# Nanobody design against a protostome TPR_REGION domain-containing protein

Target sequence: MAISCLQESLKLDPTSGKSYYYLGRCFSVFGRAHDAFVAYRHSIDKSESSAETWCSIGVLYQQQQQPMDALQAFVCAIQLDEKLYSAWIDLGLLYEHYFQFRDALQCYRKAAEQKPGKCHACLFFAL

Starting nanobody (both chains are numbered sequentially): DVQLQASGGGSVQAGGSLRLSCVASQNIFSKAQSGWYRQVPGSQRERVALIANTYIDYAGSVEGRFTISRDNAKNSIYLQMNNLKPEDSAVYYCRAQRKKDYWGQGTQVTVSS

Here is the predicted structure of the unmutated complex.
Amino acid sequence: MAISCLQESLKLDPTSGKSYYYLGRCFSVFGRAHDAFVAYRHSIDKSESSAETWCSIGVLYQQQQQPMDALQAFVCAIQLDEKLYSAWIDLGLLYEHYFQFRDALQCYRKAAEQKPGKCHACLFFAL
Amino acid sequence: DVQLQASGGGSVQAGGSLRLSCVASQNIFSKAQSGWYRQVPGSQRERVALIANTYIDYAGSVEGRFTISRDNAKNSIYLQMNNLKPEDSAVYYCRAQRKKDYWGQGTQVTVSS
Repeated sequence: MAISCLQESLKLDPTSGKSYYYLGRCFSVFGRAHDAFVAYRHSIDKSESSAETWCSIGVLYQQQQQPMDALQAFVCAIQLDEKLYSAWIDLGLLYEHYFQFRDALQCYRKAAEQKPGKCHACLFFAL
Repeated sequence: DVQLQASGGGSVQAGGSLRLSCVASQNIFSKAQSGWYRQVPGSQRERVALIANTYIDYAGSVEGRFTISRDNAKNSIYLQMNNLKPEDSAVYYCRAQRKKDYWGQGTQVTVSS
């Protein structure tokens, strides 16, 4: 089981930010939101680069219907790495879900700048 | 390269207050994941407070007593520590993370009963 392997790995190396990150992803997939948040908190403490983790925290907050916290987390991710495609997409989707279409469009345009031609939502929405 | 200078530590009686400051040599706190950590000899550093964008988080042991803040104009973060307890005695380190991981040199806080 992936969780068991990651937990055993953390016993051997409790400073692994990547292991905590993947553990958080696993807990999130299994619907264990509290455990996912705890794992992500450890990951941001142990990692030199945490932009992807903040993006995943944002997704988790959105799944828990906490959109203001999701917004803060996605903005954190972007401030840490302005070139992170997934953060721009997820922020755009959050804005779109709450009918903030101008803000969503700006996010999708930024995402398209990072990976031209990959963002189908950006192309559709720009029309 | 960015250099962080921590200050404001000292000795206080239990129940007292201290304000820690951390000044960066460059503008980093406006976009960094930043925070305060503390360490007693023989233990790992533990996070006390975190600020990233508008997100603020505290260790449970200090929640309600400590307040982190940021002043981007002064390239600084602060930790206001109220109602100090002897178990808060430690070396306090500021940290900024963005592309690299930067640590301050530490400032000693000693709380006597």

All structures and binding effects described here are computed, not measured.

## L50P + R95F + R98N

The starting nanobody is the first baseline. Its CDR2 residue L50 grazes target I44 and W54. In CDR3, R95 hydrogen-bonds to the target's D45 backbone, while R98 bonds to the Q79 backbone, rests on L80 and forms a salt bridge with E82.

This variant's affinity is estimated to be far below the baseline's, and no reliable pose emerges. Losing both arginines probably removes polar anchors, and proline may distort the strand.

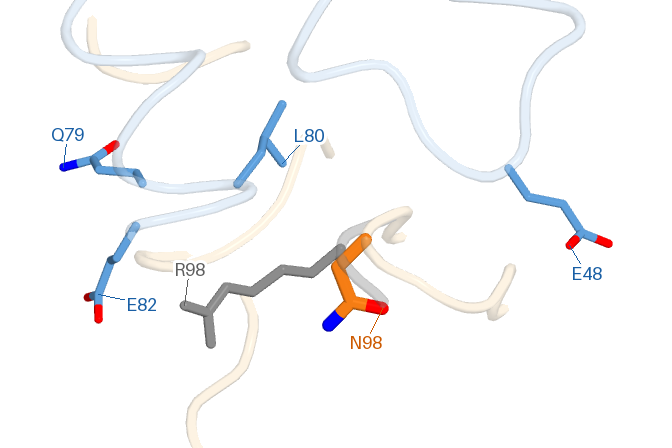
R98N overlaid on the baseline pose near target Q79, L80 and E82, with the old side chain gray, the new one orange and target residues blue. In every panel, a dashed line is a polar contact in that particular model; the discussion ignores those that don't recur across predictions.

## S30T + A32E + R98F

In CDR1, S30 brushes target Q79 and A32 brushes target L80. Binder R98 holds its salt bridge to target E82.

The model expects binding to fall sharply and cannot place the nanobody with confidence. Phenylalanine cannot pair with E82, and glutamate brings charge near the hydrophobic L80, so either could be responsible.

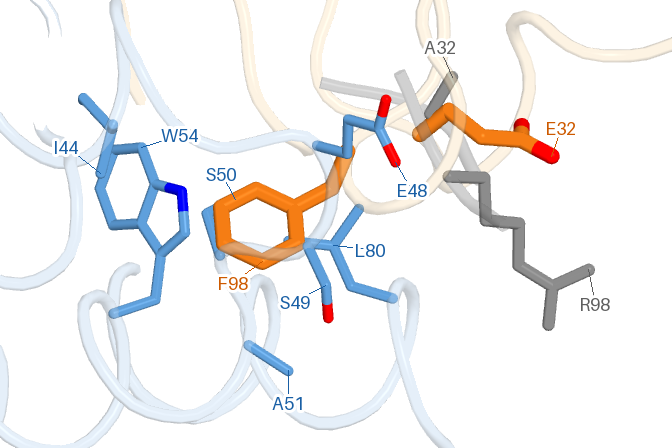
R98F and A32E overlaid on the baseline pose near target E48, S50, W54 and L80.

## N53I + D101G

N53 in CDR2 lies against target V75, C76 and Q79. D101 in CDR3 has no lasting contact.

For predicted binding, the pair is highly detrimental, leaving the pose uncertain. Branched isoleucine may fit poorly against the target helix, or glycine may loosen CDR3.

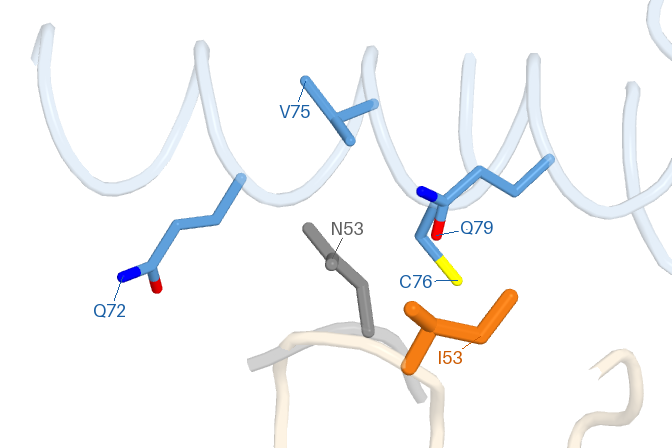
N53I beside target Q72, V75, C76 and Q79.

## S30T + L50M + D101T

Binder S30 skims target Q79, binder L50 skims target I44 and W54, and binder D101 is not steadily engaged.

When these mutations are modeled, the complex is stabilized, and the variant becomes the baseline. T101 hydrogen-bonds to the backbone of target S47 and E48, lies against E48, and bonds to it through its own backbone too. M50 settles on target W54, while T30 still only skims Q79. Binder Q44 gains a hydrogen bond to target K46, although binder Q33 loses its bond to target I44 and binder R98 leaves target L80.

Replacing a negative charge near E48 with a small hydroxyl side chain is a plausible source of the gain, but no variant tests it alone.

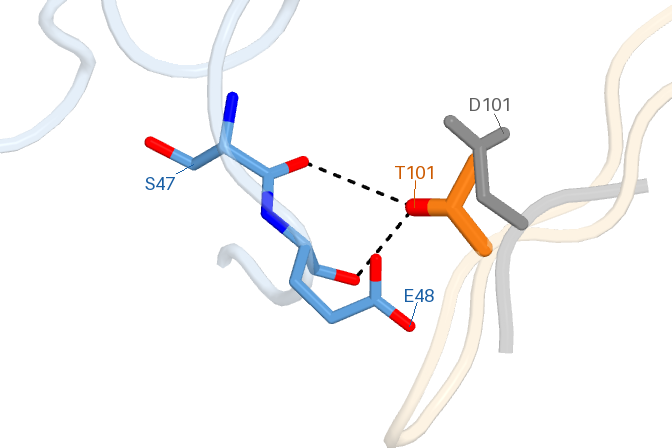
D101T beside target S47 and E48.

## N53W + Y55N + K99Y

Binder N53 now bonds to the target's Q72 backbone and contacts C76. Y55 in CDR2 nestles among target W54, Y61, Q72 and A73 and bonds to the D69 backbone. K99 in CDR3 lightly touches target E48, S49, L80 and D81.

With these mutations, the binder may well bind much less avidly, and it docks differently. W53 meets target P67, L71, Y98 and Q100, N55 meets target M68, and Y99 meets target Y95, D103, Q106 and C107. Added bulk at 53 and the missing ring at 55 may spoil the original fit, and the new contacts apparently do not compensate.

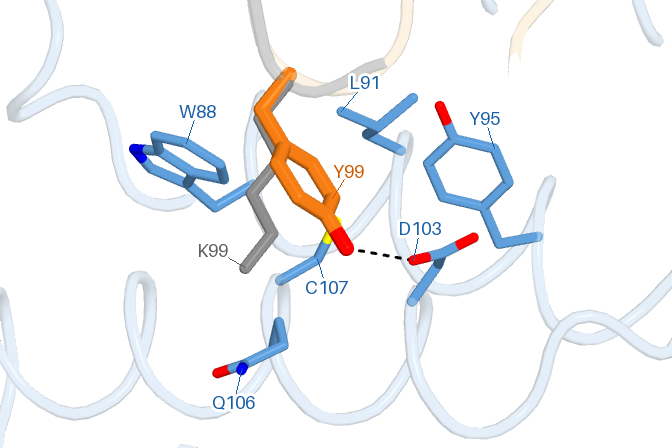
K99Y near target Y95, D103, Q106 and C107, with the old binder overlaid on the new pose.

## M50L + N53T

Binder M50 rests on target W54, and binder N53 engages target Q72 and C76.

The estimated affinity is much lower than the baseline's. L50 only grazes W54, and T53 keeps just a faint contact with target Q79. Binder Q33 gains contact with W54, but binder K31, A52 and Y55 lose their packing against target Q79, W54 and Y61, respectively. The shorter, branched threonine may unsettle CDR2.

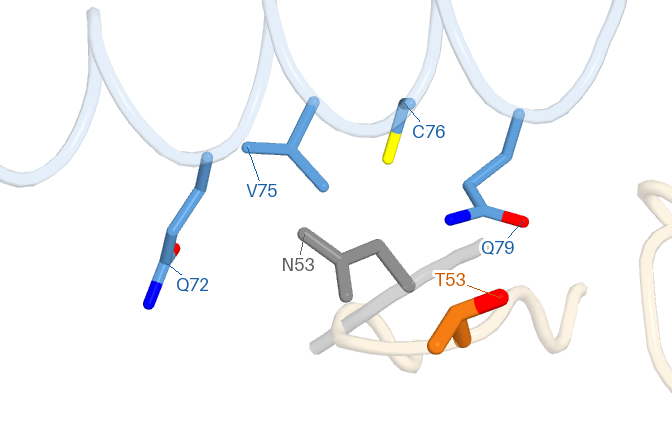
N53T beside target Q72, V75, C76 and Q79.

## T30S + N53T

Binder T30 is at the fringe of target Q79, while binder N53 again starts against target Q72 and C76.

The model expects a steep drop in binding. S30 has no stable contact and T53 only brushes Q79. Binder K31, A52 and Y55 lose the same packing as before, though Y55 gains a hydrogen bond to target R41. The repeated pattern points to the shared N53T as the likely cause.

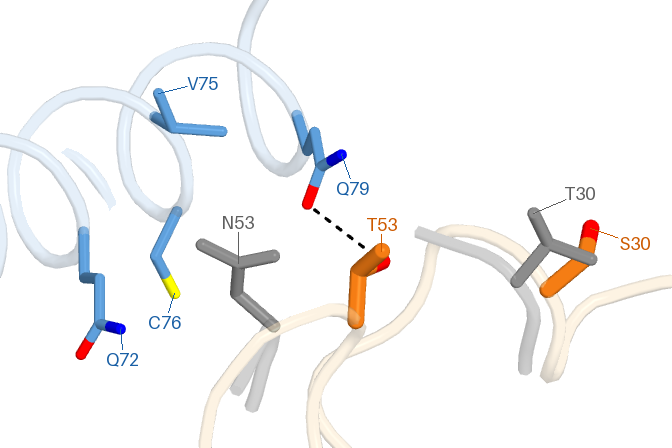
N53T and T30S near target Q72, V75, C76 and Q79.

## Y55F + R95Y

Binder Y55 sits among target W54, Y61, Q72 and A73, bonded to the D69 backbone. Binder R95 bonds to the backbone of target I44 and S47 and lies along D45.

The combination is predicted to be strongly detrimental, with no dependable pose. Phenylalanine lacks the hydroxyl at 55, and tyrosine at 95 probably cannot reproduce arginine's bonds to backbone carbonyls.

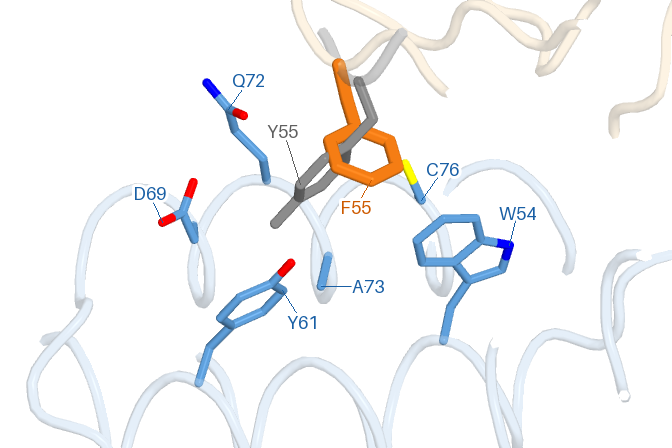
Y55F near target W54, Y61, D69 and Q72.

## Y55S + R98K

Binder Y55 supplies a ring beside target W54 and Y61. Binder R98 links the target's Q79 backbone and E82.

In the model, the complex is greatly destabilized and its arrangement is unresolved. Serine gives up the aromatic packing. Lysine keeps the charge but may not bridge both partners as arginine does.

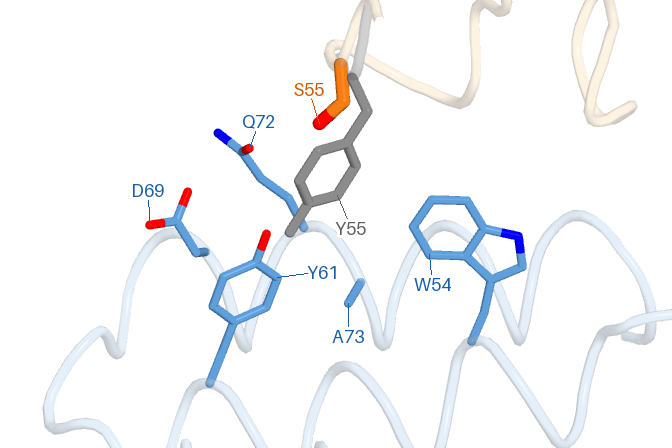
Y55S overlaid on the baseline pose near target W54, Y61, D69 and Q72.

## K31N + N53G

K31 in CDR1 lies along target Q79 and forms a salt bridge with E82. Binder N53 engages target Q72 and C76.

This binder may well hold the target far less tightly. N31 only skims target Q79 and L80, and G53 only Q79. Binder A52 leaves target W54, and binder Y55 loses target Y61 and D69. The lost salt bridge and the weakened CDR2 contacts probably both contribute.

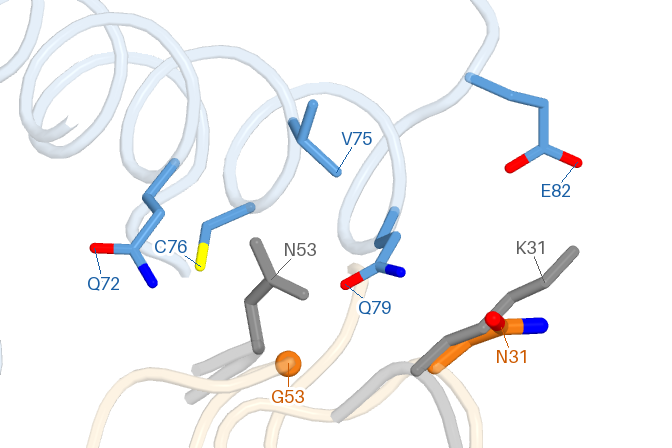
N53G and K31N near target Q72, C76, Q79 and E82.

## T54V + Y55E + Q97L

T54 in CDR2 hydrogen-bonds to target Q72, and binder Y55 contacts target W54 and Y61. Q97 in CDR3 lies along target E48 and S49, bonding to S50 and the S47 and E48 backbone.

Affinity is estimated to be far below the baseline's, and no pose is trustworthy. Valine and leucine cannot make those side-chain hydrogen bonds, and glutamate puts charge into an aromatic patch. Any of these could explain the decline.

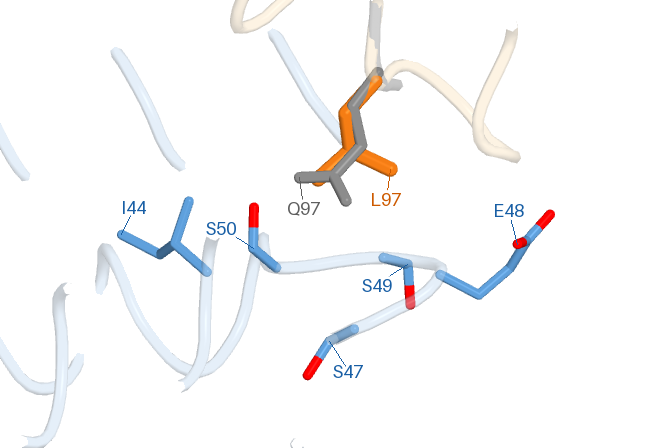
Q97L overlaid on the baseline pose near target S47, E48, S49 and S50.

## A32F + Q33R

In CDR1, A32 grazes target L80, and Q33 grazes target I44, S50, W54 and L80.

The model expects binding to fall heavily and finds no convincing placement. Both replacements are larger, so they may crowd this part of the interface.

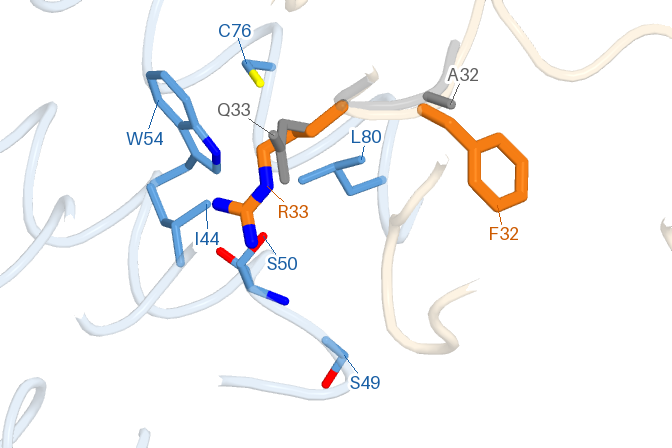
Q33R and A32F overlaid on the baseline pose near target I44, S50, W54 and L80.

## M50L + R95K + R98Y

Binder M50 contacts target W54, binder R95 spans target I44, D45 and S47, and binder R98 pairs with target Q79 and E82.

For computed binding, these mutations are very detrimental. L50 keeps the W54 contact, but K95 bonds only to the D45 backbone, and Y98 rests on target L80 without a salt bridge. Binder Q44 also loses its bond to target K46, while binder N53 gains one to Q79. The arginine replacements look the likelier cause.

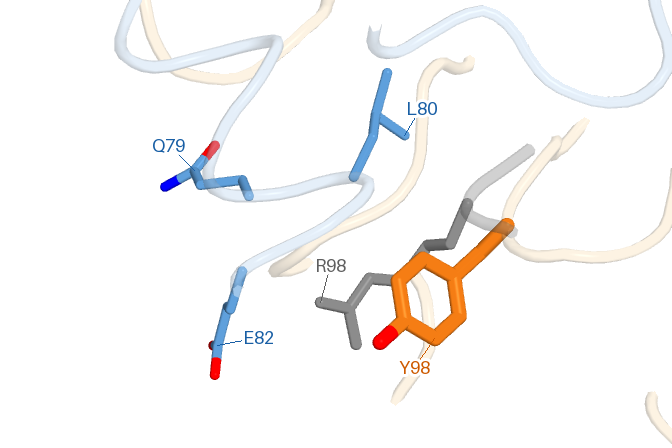
R98Y beside target Q79, L80 and E82.

## Q33S + M50L

Binder Q33 makes only glancing contacts with target I44, S50, W54 and L80. Binder M50 lies on W54.

When this pair is modeled, the complex is stabilized, and the variant becomes the baseline. S33 sits against L80, and L50 retains W54. Binder R95 and Q97 add bonds to the backbone of target D45 and I44, respectively, and binder R47 gains packing against target R41. Binder N53 gives up its bond to target Q72, and binder Y55 loses target Y61 and D69. The small serine may let CDR3 settle closer, though its effect is not separated from that of M50L.

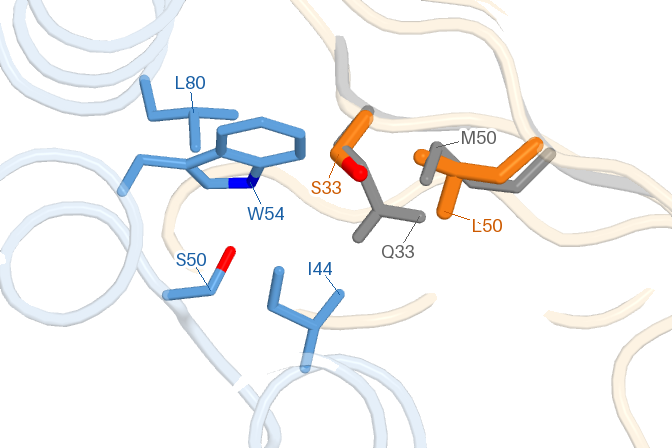
Q33S and M50L near target I44, S50, W54 and L80.

## S33R + D57I + R95L

Binder S33 contacts target L80, and D57 in CDR2 forms a salt bridge with target R41. Binder R95 bonds to the backbone of target I44, D45 and S47.

The binder may well bind far less avidly, and its position is uncertain. The hydrophobic replacements cannot make those polar contacts, and arginine may again crowd position 33.

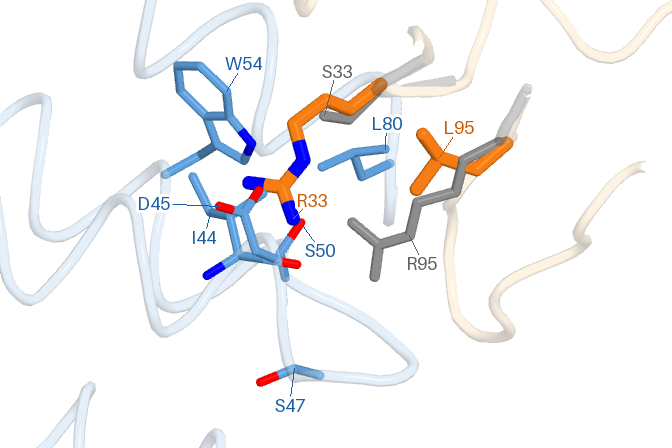
S33R and R95L overlaid on the baseline pose near target I44, D45, S47 and L80.

## Y55F + T101L

Binder Y55 rests on target W54, and binder T101 hydrogen-bonds to target S47 and E48.

Estimated affinity is far lower than the baseline's, with no credible pose. Leucine lacks the hydroxyl that probably secures position 101. Y55F also appears in an earlier large decline, but Y55's current contact does not explain why its hydroxyl would matter.

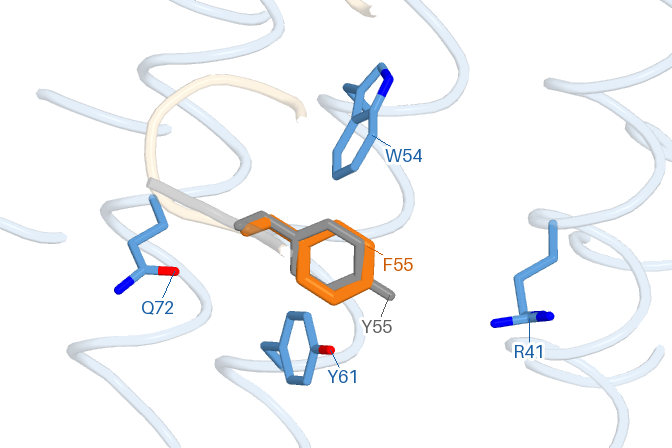
Y55F overlaid on the baseline pose near target R41, W54, Y61 and Q72.

## Final design

The best design carries S30T + Q33S + D101T, with position 50 back to leucine. It is predicted to bind far better than the starting nanobody, with a confidently modeled interface.

Final sequence: DVQLQASGGGSVQAGGSLRLSCVASQNIFTKASSGWYRQVPGSQRERVALIANTYIDYAGSVEGRFTISRDNAKNSIYLQMNNLKPEDSAVYYCRAQRKKTYWGQGTQVTVSS

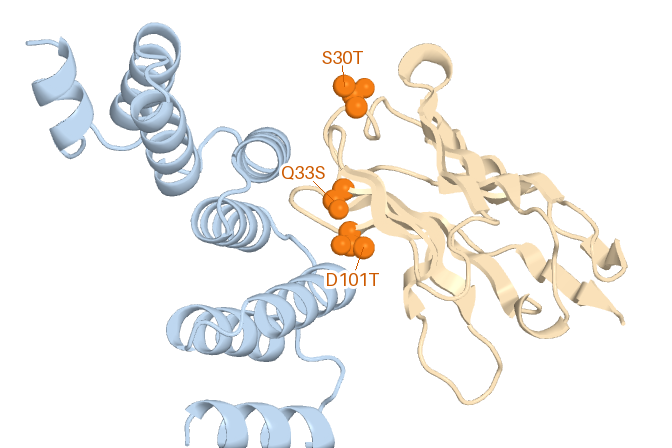
The final complex, with the target pale blue, the binder pale orange and side chains that differ from the start as orange spheres.

## What the target wants

The predictions favor polar side chains along the target's I44–S50 stretch: arginine at binder position 95, glutamine at 97 and threonine at 101, all bonding to its backbone. They also favor complementary charges, with binder K31 and R98 facing target E82, binder D57 facing target R41, and binder R47 facing target D45. In the framework, Y37 and Q44 add hydrogen bonds to target D45 and K46.

Target W54 is best met by binder L50, A52 and Y55, with methionine also workable at 50. Nearby, the predictions favor asparagine at binder 53 against target C76 and Q79, threonine at 54 for target Q72, and a small serine at 33 against target L80.

They disfavor replacing binder N53, Y55, R95 or R98, even conservatively, adding bulk at 32 or 33, and swapping hydrogen-bonding side chains for hydrophobic ones. Every variant combines mutations, so these single-position preferences remain inferences.